Editing a minibinder against UniProt Q56419

We start from a four-helix minibinder of 104 residues: SMEEKIRELAEKLAKLAQELAELAAQGEDPEELEKKMEEFIRVVLELYELDREKDNPEAEYWLEMTIELVWEFLDAFREGNVEDAVELLMYIAEAAEMLAEALS

Its target is the protein with UniProt accession Q56419: MEGRTLEEVQEEVFKRHGVLVPKKELEDLAKALEEAGLLLTEKVEARLKEEEEKLKRERPMRLAGLSYPEGEREARAFLEAFRASYPGEGEEARVLLMPHLEPSRVPEVYGAALAALEKTPPPERIYLVGVAHRPLKEKAAALPVPFQTPFGPALPDLPALQALDALLPFELFNTPLAFREEHSLELPLFFLKGRFPEARVLPLLVARRSPELGEALKVVLRDFPGLLVLAVDLSHVGPRFGDTPLTRTLAEEARRRDLGFLERLAEGEPEAALAFLGANPTRIDGVEVVASLLPLLRERKGKVLAHRLDLEAPTLSAVGAGTLVL

A model of the two together, with the target as the first chain:
């Protein structure tokens, strides 16, 4: 690869990953970065510092008007439309696995989650466990502040968060900026807050497998009972994720893999679910969360309510999403 | 060894990401910025082509994080979103440093 022109590198990226990065756009961005110079870097650093300070008080909506409506009336109608996209009945959940993929791409999967919530007594609090999409300083993190939603703020359960922090071998409140744009919390929270407006929330992110987190949560849940939500997506296949272009065979394999994983979780066998995945070049976001939370998943039987492998034709890629109640 | 090669590339990528952000901040030499951008892309492609070590889950995690962030950075390029691009370079540098550390 050394000595290749930018055009040759761009062409290689396109051939291998289906993503074209035109030379002109790279040149324009390089020129824009140059023209913005020192002010742009200082502006970005200042913005991040300001946002970090704001995140010590609250976490604002980032996806209102993009992924869900900003106004409460419209947001309520949006929830009803999503529920209607799933014609089935839910089941009561003590643990709910649901996606964090863009809702409009998998409406019946989110609808299945809403159906489960209809059968679930309103919890005092929700343990919302997402996947970190930015580096964390530790294996896991929380942000003990209100998260804004169109339905009002989702208030943090501070006593439960503090109890959790006290049980961990690391500081739980360690990376506020990682929450700034974290859709794996914001998207599920919209649905959860809309259905359970009085529930407090423990907004948690997992970056790396943390057995300590699962053991600590098992203890905290005894003193602070609530609904456990695993906000995770499933198979990631295709060039968008470092794989070969998606084929019908690979899509069928990904679908079988997702369902086999979910079915083993539904049997109360989370270790078997992880082992079923085996050595797999395809990424699954949920693995680190499930591997962290084994003590909470063992011997809990339940049901797979929905699954979709969402195809992204322009990138020849796909993402799996599912709804599981335990 | 393959781990040594990946570690060296991760260290190089982290340095390149920081230098790209700094060159943009200085605004002094468009030719140097373009050269560094090309080098950055080449290192990314080399990392992408190398076999990952299955027995080192922490390194595997950081490699996947780095690759995901690079794709977000390239999307920011395509959209002309310069502020997001600079921010993503900072995250790439951090993730690549953690990858190199996991392989030490």
């Amino acid at each position: 690869m050394e000595g290749r022109t930018l055009e040759e590198v761009q062409e290689e990226v396109f051939k291998r990953h289906g993503v074209l990065v035109p030379k002109k756009e790279l040149e324009d961005l390089a020129k824009a970065l140059e023209e913005a110079g020192l002010l742009l870097t200082e502006k970005v650093e200042a913005r991040l510092k300001e946002e970090e300070e704001k995140l010590k008080r609250e976490r604002p909506m980032r996806l209102a008007g993009l992924s869900y409506p900003e106004g409460e009336r419209e947001a309520r109608a949006f929830l009803e439309a999503f529920r209607a996209s799933y014609p089935g009945e839910g089941e009561e959940a003590r643990v709910l696995l649901m996606p964090h993929l863009e809702p409009s791409r998998v409406p019946e999967v989110y609808g299945a989650a809403l159906a489960a919530l209809e059968k679930t007594p309103p919890p005092e609090r929700i343990y919302l466990v997402g996947v970190a999409h930015r580096p964390l300083k530790e294996k896991a993190a929380a942000l003990p502040v209100p998260f804004q939603t169109p339905f009002g703020p989702a208030l943090p359960d501070l006593p439960a968060l503090q109890a959790l922090d006290a049980l961990l071998p690391f500081e739980l409140f360690n990376t506020p900026l990682a929450f700034r744009e974290e859709h794996s919390l914001e998207l599920p929270l919209f649905f959860l807050k809309g259905r359970f407006p009085e529930a407090r929330v423990l907004p948690l992110l997992v970056a790396r497998r943390s057995p300590e987190l699962g053991e600590a949560l098992k203890v905290v849940l005894r003193d602070f009972p609530g609904l456990l939500v695993l906000a995770v997506d499933l198979s990631h296949v295709g060039p968008r994720f470092g794989d070969t272009p998606l084929t019908r065979t690979l899509a069928e394999e990904a679908r079988r893999r997702d369902l086999g994983f979910l079915e083993r979780l539904a049997e109360g066998e989370p270790e078997a679910a992880l082992a079923f995945l085996g050595a797999n070049p395809t990424r699954i976001d949920g693995v680190e969360v499930v591997a962290s939370l084994l003590p909470l998943l063992r011997e809990r039987k339940g049901k797979v309510l929905a699954h979709r492998l969402d195809l992204e034709a322009p990138t020849l890629s796909a993402v799996g999403a599912g709804t599981l109640v335990l | 060894s393959m781990e040594e090669k990946i570690r060296e590339l991760a260290e190089k990528l982290a340095k390149l990401a920081q230098e790209l952000a700094e060159l943009a901040a200085q605004g002094e030499d468009p030719e140097e910025l373009e050269k560094k951008m090309e080098e950055f892309i080449r290192v990314v492609l080399e990392l992408y082509e190398l076999d990952r070590e299955k027995d080192n889950p922490e390194a595997e995690y950081w490699l996947e994080m780095t690759i995901e962030l690079v794709w977000e950075f390239l999307d920011a390029f395509r959209e002309g979103n310069v502020e997001d691009a600079v921010e993503l370079l900072m995250y790439i540098a951090e993730a690549a440093e953690m990858l190199a550390e996991a392989l030490s």

The binder's first two helices lie against the target's N-terminal region. Its third reaches target loops bearing Arg134, Arg208, Arg240 and Arg283, and its fourth spans from target Val44 and Arg47 to Pro135. Every structure and outcome here comes from computation, and none has been measured.

1. Binder Glu38 rests on target Leu6, Glu58 forms a salt bridge with target Arg208, and Val86 meets target Leu40 and Val44. Is E38W/E58Y/V86I a gain, a loss or neutral? A large predicted loss, so we keep the starting design. No reliable pose emerges. Added bulk or the missing salt bridge could be responsible, but we cannot separate the edits.

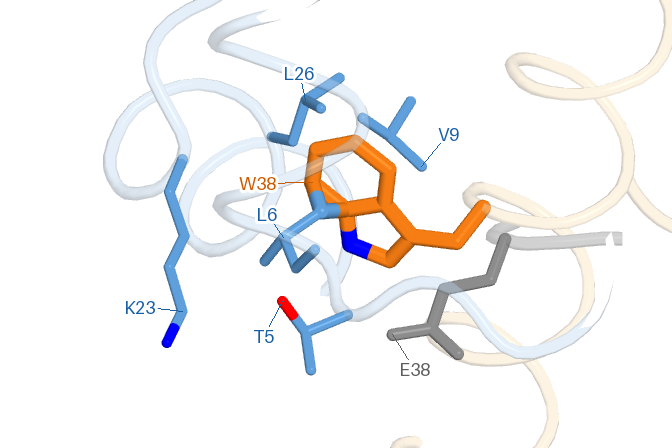
E38W beside target Thr5, Leu6, Val9, Lys23 and Leu26, with the old side chain gray, the new one orange and target residues blue. Each close-up shows one of several predicted models, with close polar atoms joined by dashes; some don't hold up in repeat predictions, and the text doesn't count them.

2. Binder Met98 and Ser104 have no lasting target contact. What verdict describes the predicted effect of M98K/S104D? Decline, and we discard it. Neither new residue engages the target, yet the pose shifts: binder Pro30 and Leu33 leave target Glu34, while binder Glu28 brings a like charge near it. That rearrangement may be the cost.

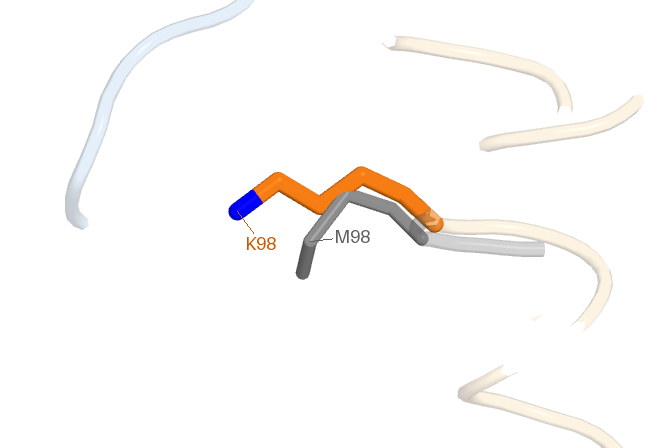
M98K, with no target residue near enough to draw.

3. Binder Glu60 has no steady partner, Glu72 pairs with target Arg134, and Glu94 lies on target Pro135. Does E60D/E72D/E94D make the binder less effective? No, about equally effective in the prediction, and we leave it behind. Asp60 touches target Thr282, Asp72 bridges target Arg134 and Arg240, and Asp94 stays on target Pro135. Shorter acids apparently suffice.

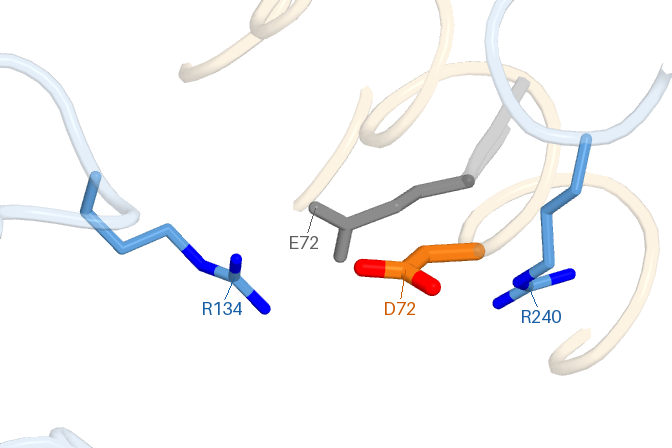
E72D with target Arg134 and Arg240.

4. Binder Met37 only grazes target Leu33, as Leu88 does target Arg134. Is predicted binding lower or higher after M37L/L88M? Higher, and this becomes the working design. Leu37 nestles against target Leu26, Leu29 and Ala30, while Met88 lies against target Arg134. Branched leucine plausibly fits that hydrophobic helix face better, though either edit could contribute.

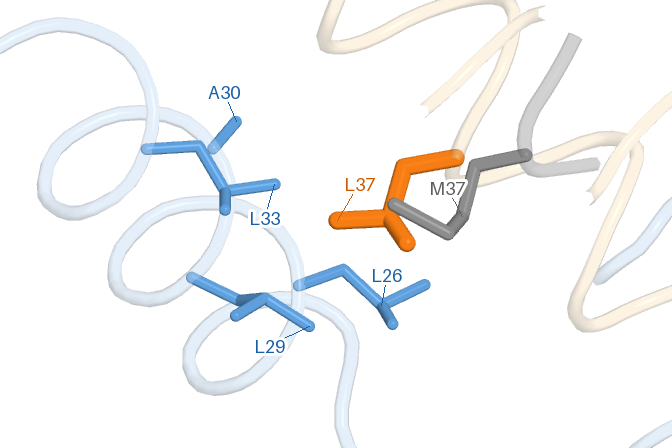
M37L with target Leu26, Leu29, Ala30 and Leu33.

5. Binder Ala25 brushes target Leu38, Leu39 and Thr41, Glu60 lacks a partner, and Met88 leans on target Arg134. What is the verdict on A25G/E60D/M88L? Neutral for predicted binding, so the working design stands. Gly25's backbone hydrogen-bonds to target Leu39 and Thr41, Asp60 meets target Thr282, and Leu88 scarcely reaches target Arg134. Gains and losses may cancel.

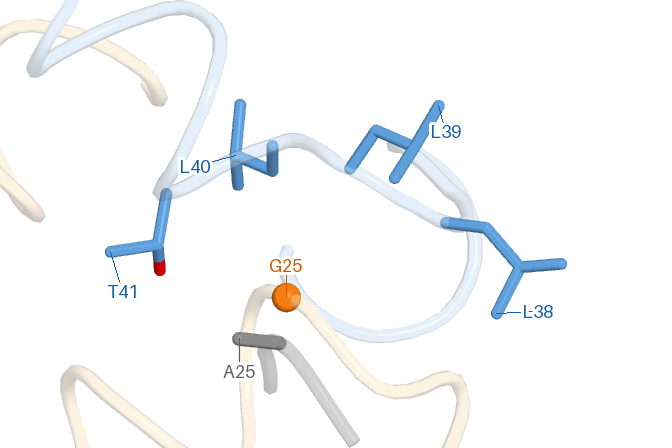
A25G with target Leu38, Leu39, Leu40 and Thr41.

6. Binder Arg42 contacts target Leu6 and Val9, Leu45 contacts target Gln10 and Val13, and Glu68 contacts target Phe241. Should we call R42N/L45I/E68F a gain, a loss or neutral? A severe predicted loss, and we drop it. There is no trustworthy pose to read contacts from. Reshaping the second helix's contact face while replacing an acid with a bulky ring may spoil the fit.

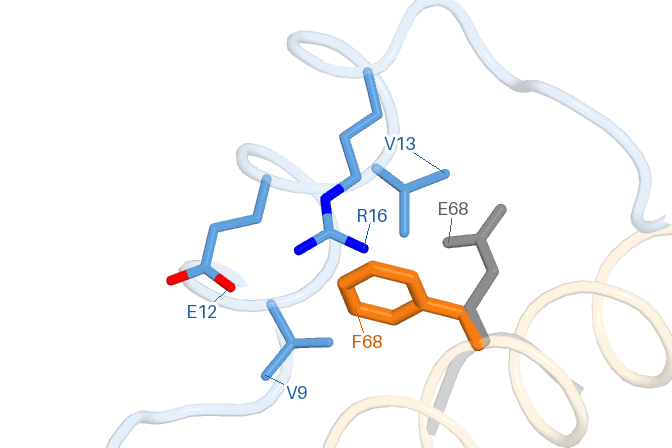
E68F, with the old binder laid onto the new pose, beside target Val9, Glu12, Val13 and Arg16.

7. Binder Leu37 sits against target Leu26, Leu29 and Ala30, Glu64 salt-bridges target Arg283, and Ser104 has no stable contact. What does L37M/E64Q/S104D do to predicted binding? Nothing, or nearly so, and the working design stays. Met37 retains only target Leu29, Gln64 lies against target Phe241 and Arg283, and Asp104 finds no partner. Poorer packing at binder position 37 might offset a benefit at 64.

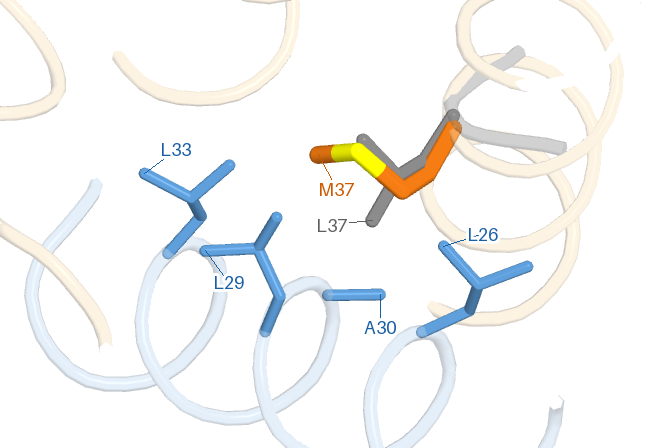
L37M with target Leu26, Leu29, Ala30 and Leu33.

8. Binder Glu64 still pairs with target Arg283, and Met88 rests on target Arg134. Does E64Q/M88L render the binder less effective? No, it is predicted to be more effective, and we carry both edits forward. Gln64 hydrogen-bonds to target Arg283, Leu88 only skims target Arg134, and binder Trp71 gains a hydrogen bond to the backbone of target Pro239. A neutral amide may suit this site, though it is not tested alone, and Met88 looks dispensable.

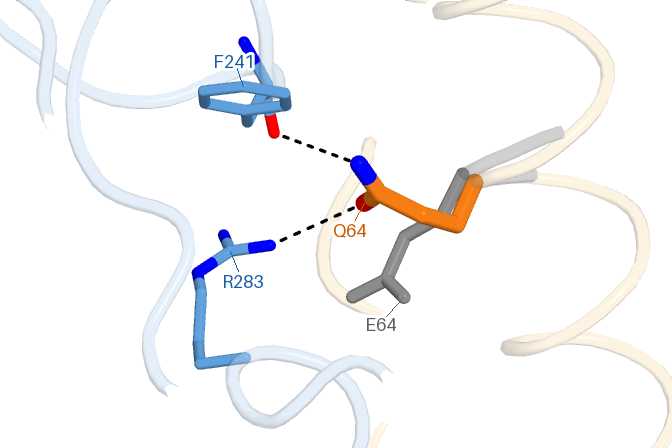
E64Q with target Phe241 and Arg283.

9. Binder Ala25 touches target Thr41, Gln64 hydrogen-bonds to target Arg283, and Met98 has no steady partner. Is modelled binding lower or higher after A25G/Q64N/M98R? Higher, giving a new working design. Gly25's backbone hydrogen-bonds to target Thr41, and Asn64 rests against target Arg283. Arg98 hydrogen-bonds to the backbone of target Leu136, despite the like charge of target Arg208 nearby. Arginine's reach may supply what lysine's did not in design 2, but no edit here is isolated.

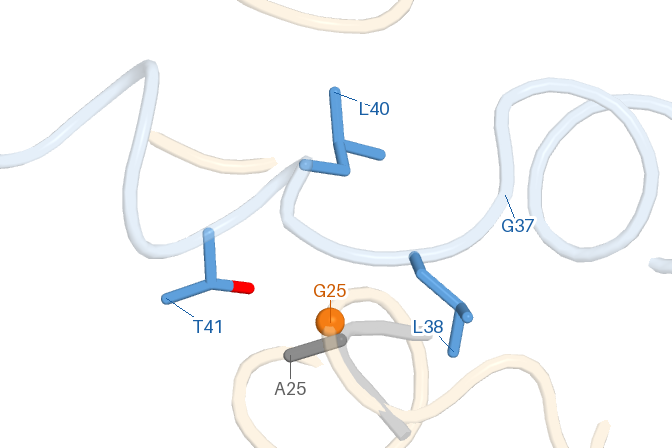
A25G with target Gly37, Leu38, Leu40 and Thr41.

10. Binder Glu34 presses against another acid, target Glu27. What is our verdict on E34K? Neutral, by prediction, so we do not adopt it. Lys34 turns the repulsion into a salt bridge, but binder Glu38 loses its bridge to target Lys23. One charge pair may simply replace another.

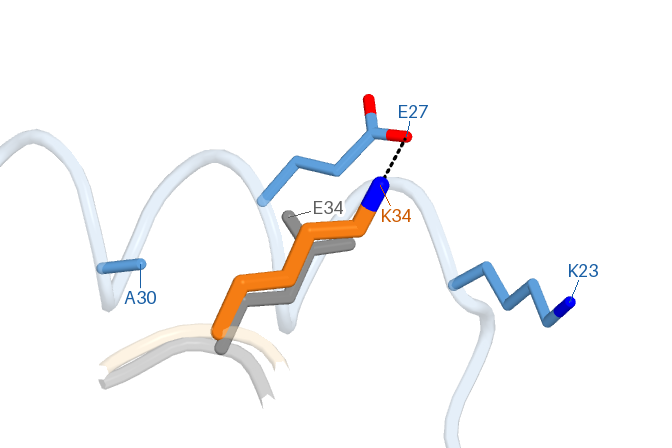
E34K with target Lys23, Glu27 and Ala30.

11. Binder Glu60 still makes no lasting target contact. Is E60D alone a gain, a loss or neutral? Neutral in the computation, and glutamate stays. Asp60 hydrogen-bonds to target Thr282, while binder Asn64 slips off target Arg283. This looks like an even trade, consistent with designs 3 and 5.

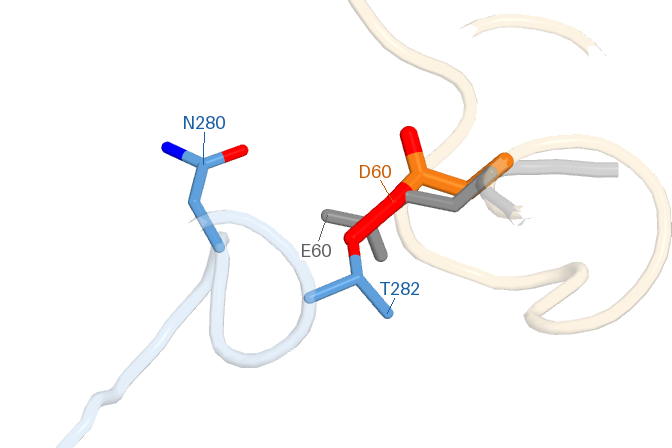
E60D with target Asn280 and Thr282.

12. Binder Glu28, in a loop, just brushes target Glu34, and binder Val44 has no steady target partner. What predicted effect does E28V/V44F have? None. We keep the working design. Neither Val28 nor Phe44 settles against the target, so their hydrophobic surfaces presumably add little to the interface.

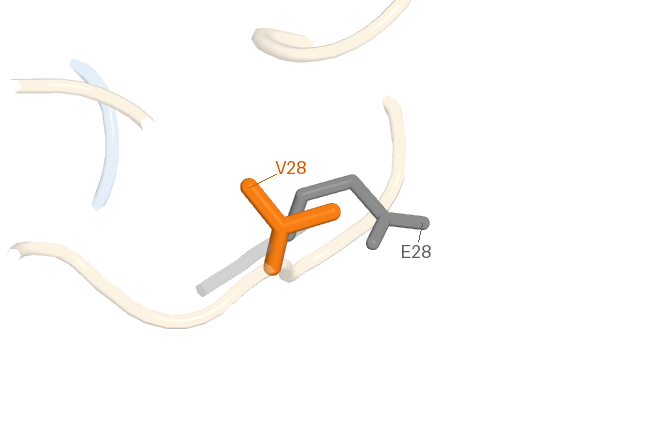
E28V, with no target residue near enough to draw.

13. Binder Glu87 salt-bridges target Arg47 and Arg180 and touches target Leu48. Does E87Y leave the binder less effective? No, it is expected to bind about as well, and the working design is unchanged. Tyr87 spreads across target Val44, Arg47, Leu48 and Arg180, hydrogen-bonding to Arg47. Aromatic packing seems to compensate for the lost charge pairing.

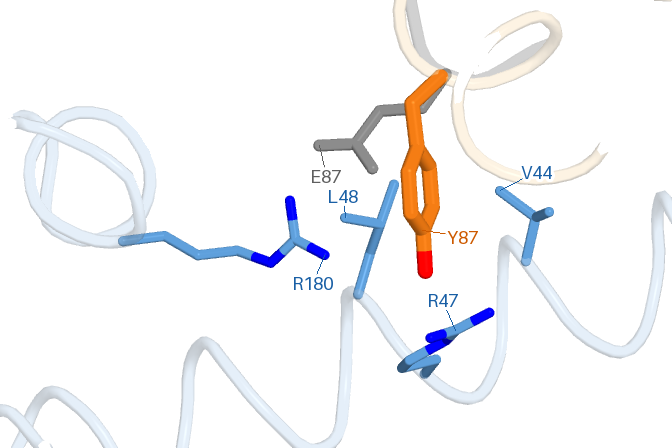
E87Y with target Val44, Arg47, Leu48 and Arg180.

14. Binder Glu28 lies at the fringe of target Glu34. Is predicted binding lower or higher after E28S? Neither; it is essentially the same, and we set the edit aside. Ser28 makes the same glancing contact, suggesting that charge matters little at this loop position.

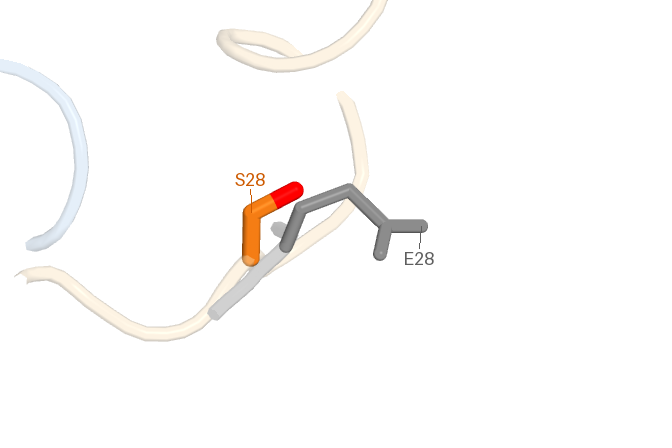
E28S, with no target residue near enough to draw.

The best overall is design 9, which carries A25G/M37L/E64N/M98R relative to the start. It has a confidently modelled interface and is predicted to bind far better than the starting design. Its sequence is: SMEEKIRELAEKLAKLAQELAELAGQGEDPEELEKKLEEFIRVVLELYELDREKDNPEAEYWLNMTIELVWEFLDAFREGNVEDAVELLMYIAEAAERLAEALS

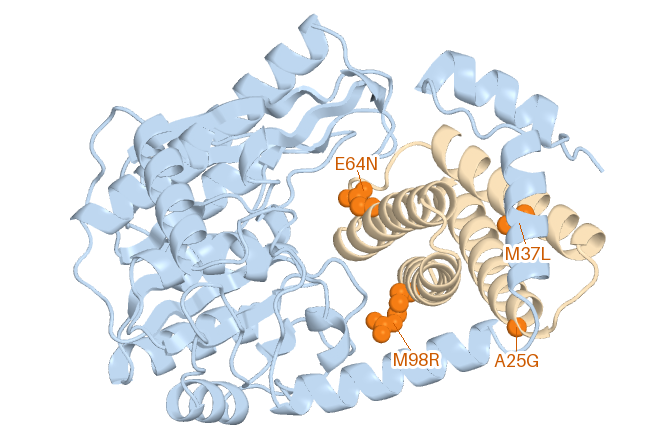
The final complex, with the target pale blue, the binder pale orange and side chains that differ from the start as orange spheres.

So what does this target want? The predictions favor hydrophobic side chains against its N-terminal helices, supplied by binder Leu33, Leu37, Ile41, Leu45, Phe77 and Val86. Binder Tyr48, Tyr61, Trp62, Met65, Trp71 and Tyr91 cover its loops, and acids at binder positions 58, 68, 72, 75 and 83 meet its basic residues. Many of these roles rest on modelled contacts alone.

Among the edited binder positions, the predictions favor leucine at 37, a neutral amide at 64, and glycine at 25 together with arginine at 98, though each arrives alongside other edits. Position 87 accepts glutamate or tyrosine, and new polar contacts at 34 or 60 bring no clear advantage. The predictions disfavor lysine at 98 combined with aspartate at 104. Most of all, they argue against the combined enlargement of 38, 58 and 86, and the combined reshaping of 42, 45 and 68, all positions that already sit against the target.